Student: The target is a thioredoxin fold domain-containing protein from Alphaproteobacteria.

Target sequence: MITRRDFSLAALAAGASLPLALPRAASAATLGDDGLYKQDWFVESFLDLGDDLAEAQAAGKHFVVMFEQGGCPFCRKTHEVNLEREDYLPWMKENFAIVQLDLFGARETTDFDGEAMEERALGRRWLVNFTPTILFFPPNADAVAGKTGREAEIARIQGYLPPFYFYHFFEWVRSGAYQSEGFQRYANDRVNQLRDKGVETEDWRLS

Starting minibinder: MIKTYKIPIENAVILSDKPGNMLILAKYEGKDLIFSKSAEDGKMRYLDGDKVYPVLKYEEKEDEDGQYLEIEVEL

Tutor: All structures and binding changes here are computed predictions, unconfirmed by measurement.

Student: Does Ile9→Trp + Glu60→Tyr reduce the binder's affinity?

Tutor: Yes, the predicted drop is large. The binder's loop residue Ile9 rests against target Phe130, while Glu60 has no stable contact. The variant cannot be docked reliably, and either mutation could be responsible.

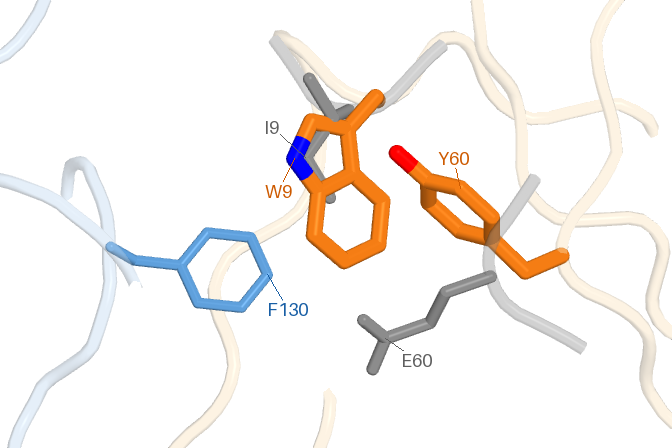
Ile9→Trp + Glu60→Tyr with target Phe130, showing old side chains in gray, new ones in orange and target residues in blue. In every panel, a dashed line is a polar contact in that particular model; the discussion ignores those that don't recur across predictions.

Student: Suppose I introduce Glu10→Gln + Val13→Ile. What happens to binding?

Tutor: Predicted binding falls sharply. Glu10 lies against target Phe74, and Val13, in the binder's second strand, against target Gly159, Tyr160 and Leu161. No dependable pose remains. Isoleucine may crowd that spot, but its effect isn't isolated.

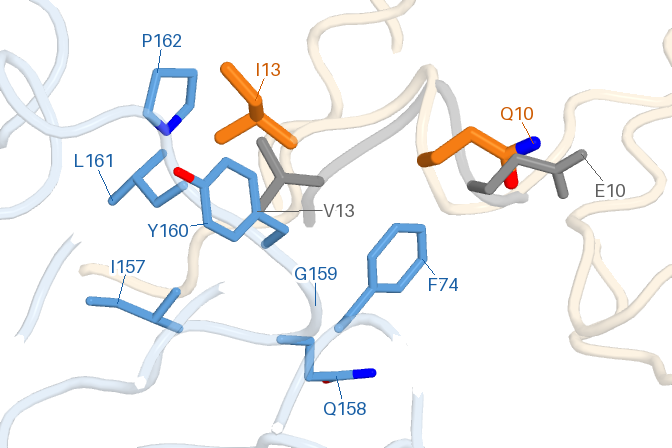
Glu10→Gln + Val13→Ile with target Phe74 and Gly159 to Leu161.

Student: Would Asp17→Leu bind less well than the parent sequence?

Tutor: Yes, far less well in the model. Asp17 contacts target Trp172 and hydrogen-bonds to the backbone of Phe183. Leucine's side chain cannot make that bond, which may be why no convincing pose emerges.

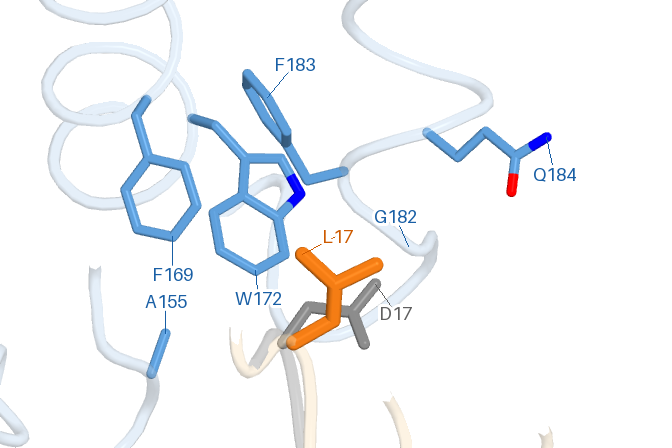
Asp17→Leu laid onto the parent's pose, with target Trp172 and Phe183.

Student: After Val13→Ile + Leu15→Phe, does the binder hold on more or less avidly?

Tutor: Much less avidly, the prediction says. Leu15, also in the second strand, nestles among target Ile157, Leu161, Phe169 and Phe183. Both mutations add bulk, possibly too much, and the placement becomes uncertain.

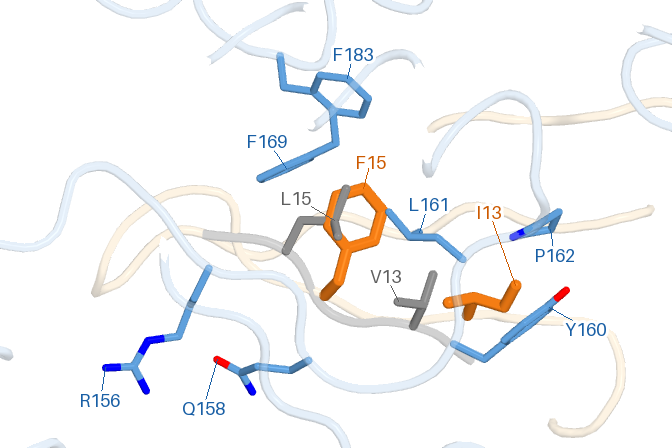
Val13→Ile + Leu15→Phe with target Tyr160, Leu161, Phe169 and Phe183.

Student: Does Leu15→Tyr reduce affinity?

Tutor: Yes, predicted affinity falls steeply, with no reliable pose. Leucine's hydrophobic pocket probably cannot accommodate a ring bearing a polar hydroxyl.

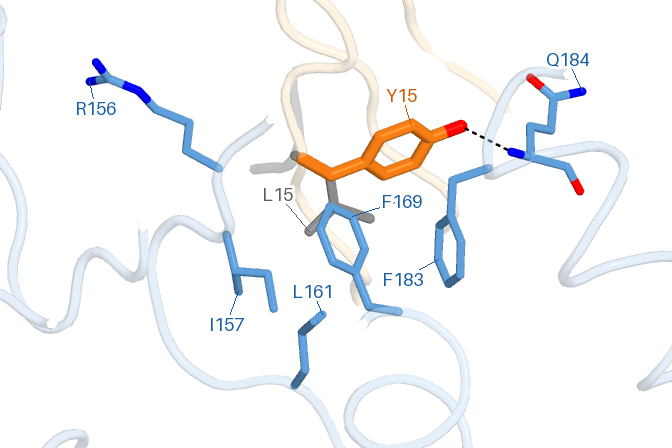
Leu15→Tyr with target Ile157, Leu161, Phe169 and Phe183.

Student: What happens if I introduce Asp17→Asn?

Tutor: Computed binding decreases greatly, and the pose is unresolved. Asparagine is similar in size but neutral, so perhaps it cannot reproduce aspartate's bond to the target's Phe183 backbone.

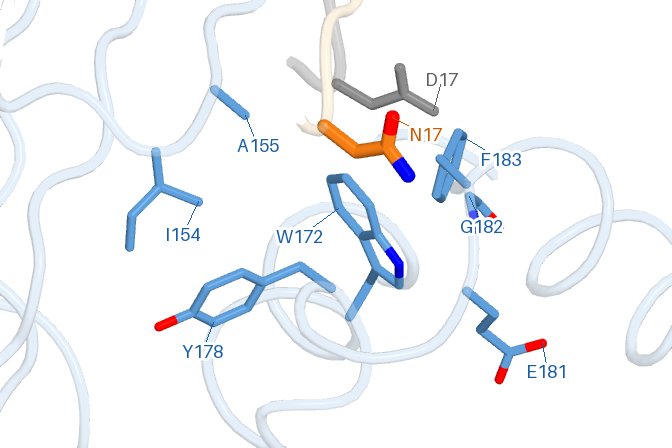
Asp17→Asn with target Trp172 and Phe183.

Student: Would Glu10→Thr bind less well than the parent sequence?

Tutor: No, it is expected to bind about as well. Threonine leans on target Phe74 as glutamate does, so the charge seems dispensable.

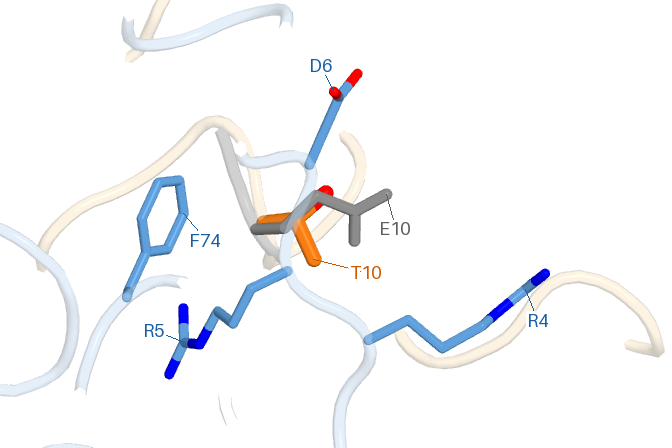
Glu10→Thr, with the parent laid onto the new pose, and target Phe74.

Student: After Ile9→Arg, is binding more or less avid?

Tutor: Far more avid, by prediction. Arginine keeps the contact with target Phe130 and adds a hydrogen bond to the backbone of Gln158. Its long stem and polar tip apparently suit both jobs. This design becomes the parent sequence.

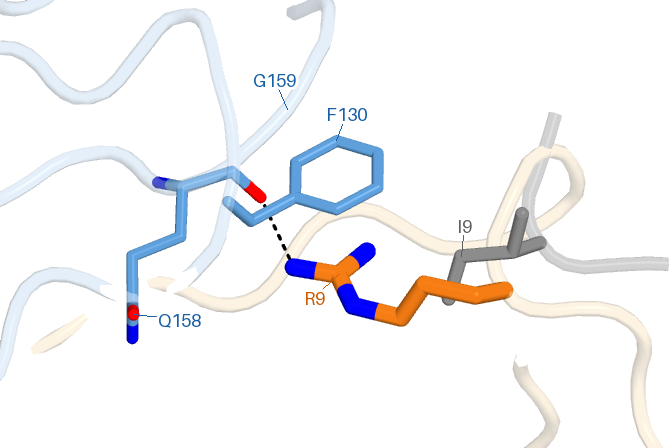
Ile9→Arg with target Phe130 and Gln158.

Student: Does Val13→Leu + Glu60→Thr reduce affinity?

Tutor: Yes, severely in the model, leaving no trustworthy pose. Glu60 only grazes target Asn129, so I suspect leucine fits poorly against the target's Gly159 to Leu161 loop, though the pair prevents certainty.

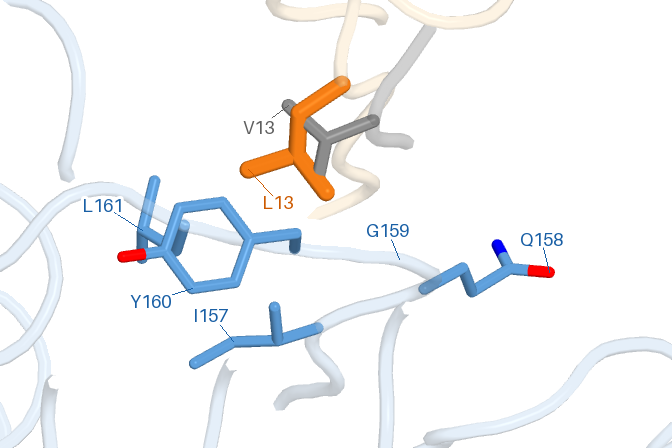
Val13→Leu with target Gly159, Tyr160 and Leu161.

Student: Suppose I introduce Val13→Thr + Gln67→Tyr. What happens?

Tutor: Predicted binding decreases. Threonine keeps valine's contacts and adds a hydrogen bond to the target's Tyr160 backbone, but position 67 loses its light touch on target Asn129 and Phe130. The pose also shifts, bringing binder Asp32 near target Glu202, where like charges may repel. Neither mutation can be singled out.

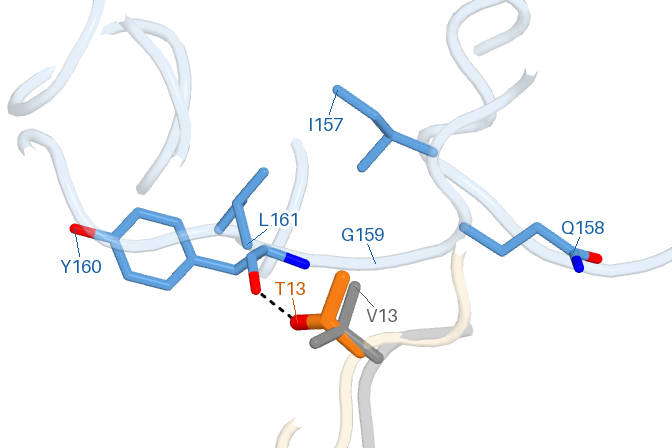
Val13→Thr with target Gly159, Tyr160 and Leu161.

Student: Would Ser16→Glu + Asp17→Gly bind less well than the parent sequence?

Tutor: No, it is predicted to bind better. Glu16 keeps serine's backbone hydrogen bond with target Arg156 and now also lies against that residue. It gains a salt bridge with Arg150 and a hydrogen bond to Gln158, despite the target's negative Glu153 nearby. Gly17 gives up the Phe183 bond and only brushes the target, but binder Lys18 now meets target Glu153 and pairs backbones with Ile154. Both mutations carry forward in the new parent sequence.

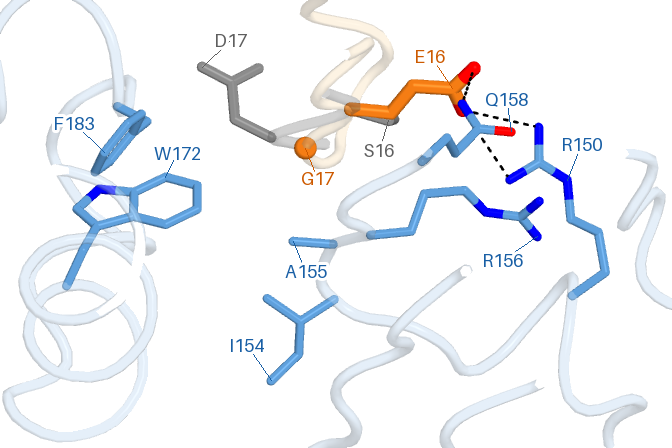
Ser16→Glu + Asp17→Gly with target Arg150, Ile154, Arg156, Gln158 and Phe183.

Student: After Lys18→Leu, is binding more or less avid?

Tutor: Less avid, the model suggests. This loop position keeps its contacts with target Ile154, but loses its packing on Glu153 and its hydrogen bonds to the Glu151 and Glu153 backbones. Those probably need lysine's reach and amino group.

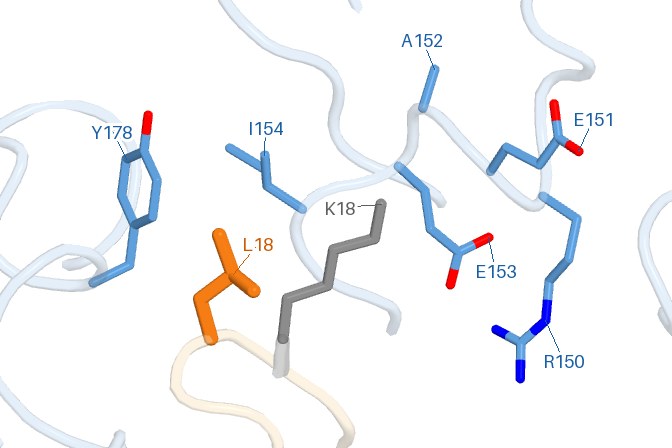
Lys18→Leu with target Glu151, Glu153 and Ile154.

Student: Does Asn11→Lys + Gly17→Asp reduce affinity?

Tutor: Yes, predicted affinity drops. Position 11 has no lasting contact either way. Asp17 regains target Trp172 and the Phe183 bond, but the pose moves, and binder Lys18 loses its Glu153 packing and Ile154 backbone bond. Glycine may let Lys18 settle into place, although Lys11 could also matter.

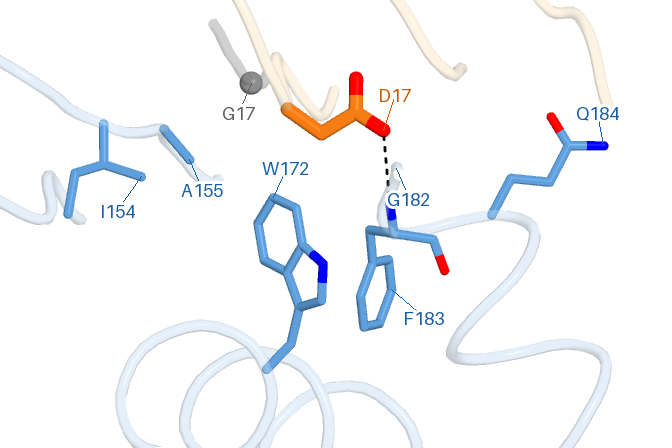
Gly17→Asp with target Ile154, Trp172 and Phe183.

Student: What happens if I introduce Lys27→Glu?

Tutor: Computed binding stays about the same. Lys27, in the third strand, has no steady partner, and glutamate merely skims target Arg4, apparently too lightly for the opposite charges to help.

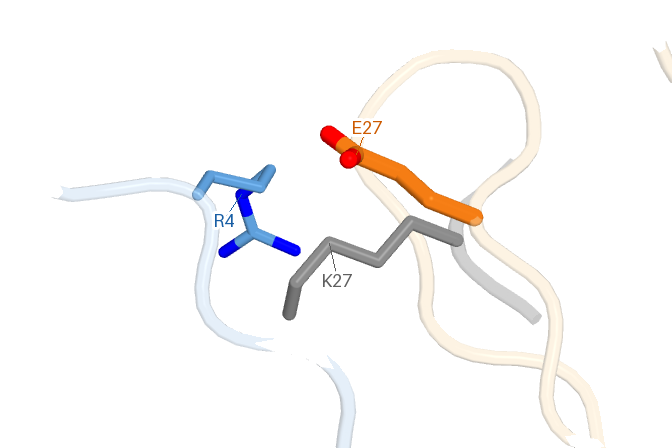
Lys27→Glu with target Arg4.

Student: Would Arg9→Trp + Lys18→Gln bind less well than the parent sequence?

Tutor: Yes, much less well by prediction. Tryptophan contacts target Asn129 and Phe130 but lacks arginine's bond to Gln158. Glutamine keeps target Ile154 but lets go of Glu151 and Glu153. Binder Glu16 also loses its Gln158 bond, while Ile14 gains packing there. Both mutations plausibly contribute.

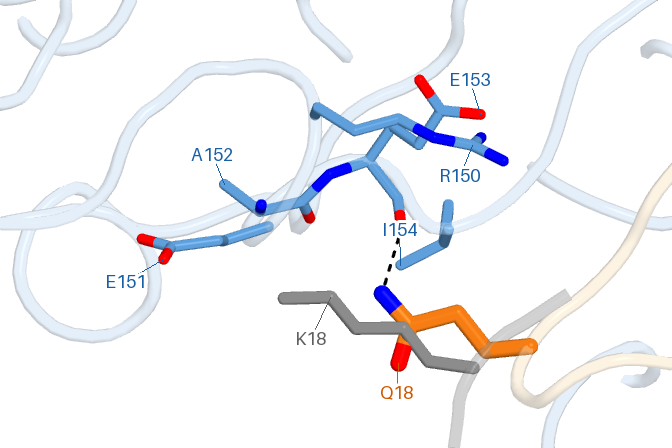
Lys18→Gln with target Glu151, Glu153 and Ile154.

Student: After Leu15→Val, is binding more or less avid?

Tutor: Less avid, as modelled. Valine still touches target Ile157, Leu161 and Phe169 but falls short of Phe183, which binder Leu23 now contacts. Binder Glu16 loses its Arg156 packing and Gln158 bond too. Underfilling the pocket seems to unsettle the neighboring residue.

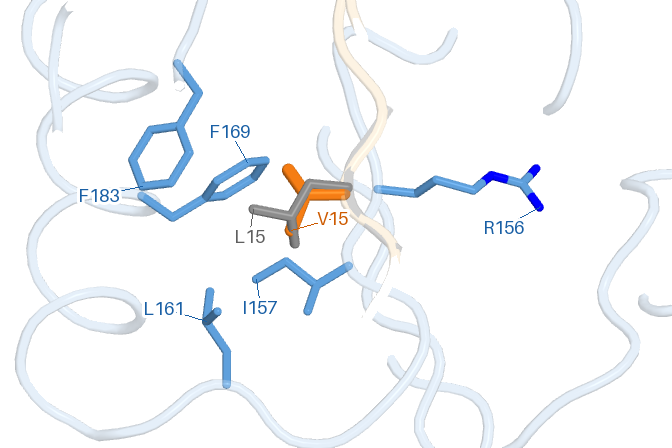
Leu15→Val with target Ile157, Leu161, Phe169 and Phe183.

Student: Does Leu47→Ile reduce affinity?

Tutor: No, predicted affinity is essentially unchanged. Either side chain, in the fifth strand, makes only glancing contact with target Gln184, so its shape probably matters little.

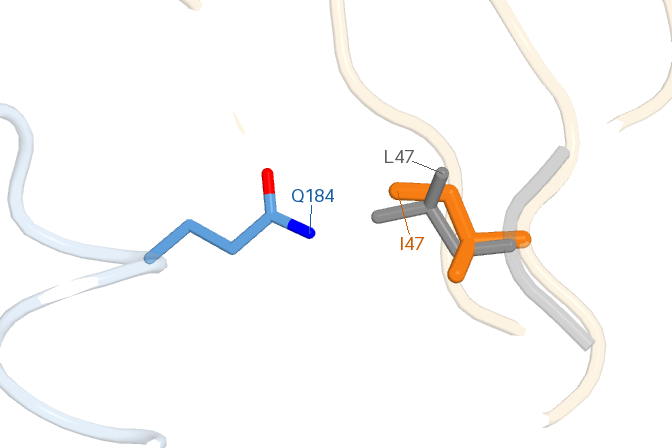
Leu47→Ile with target Gln184.

Student: Suppose I introduce Met44→Phe. What happens?

Tutor: Binding is expected to stay put. Neither residue at this fifth-strand position makes sustained contact with the target.

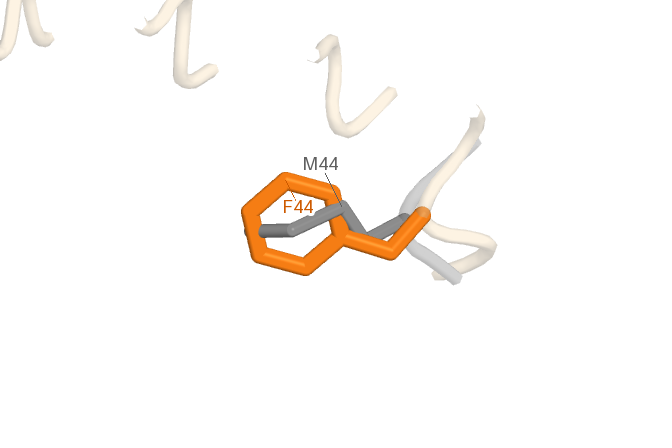
Met44→Phe, with no target residue close enough to draw.

Student: Which design is best overall?

Tutor: The one carrying Ile9→Arg + Ser16→Glu + Asp17→Gly. It has a confidently modelled interface and is predicted to bind far better than the start.

Final sequence: MIKTYKIPRENAVILEGKPGNMLILAKYEGKDLIFSKSAEDGKMRYLDGDKVYPVLKYEEKEDEDGQYLEIEVEL

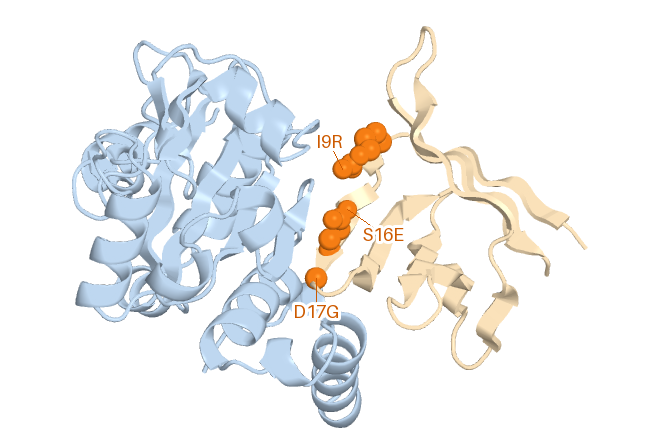
The final complex, with the target pale blue, the binder pale orange and side chains that differ from the start as orange spheres.

Student: What does this target want from a binder?

Tutor: The predictions favor a strand whose backbone pairs with target Gln158, Arg156 and Ile154, through binder positions 14, 16 and 18. At 15 they favor leucine in the hydrophobic pocket, where valine seems too small and tyrosine too large or polar. Valine looks safest at 13, although every replacement comes with a second mutation.

Around that core, they favor long, charged side chains that both pack and hydrogen-bond: Arg9 for target Phe130 and Gln158, Glu16 for Arg150 and Gln158, and Lys18 for the Glu151 and Glu153 backbones. Glycine at 17 is favored together with Glu16. Position 10 accepts glutamate or threonine, and the mutations at peripheral positions 27, 44 and 47 make little difference.

They argue against extra bulk at 13 and 15, against leucine or asparagine at 17 in the starting sequence, and against giving up the hydrogen bonds of Arg9 and Lys18.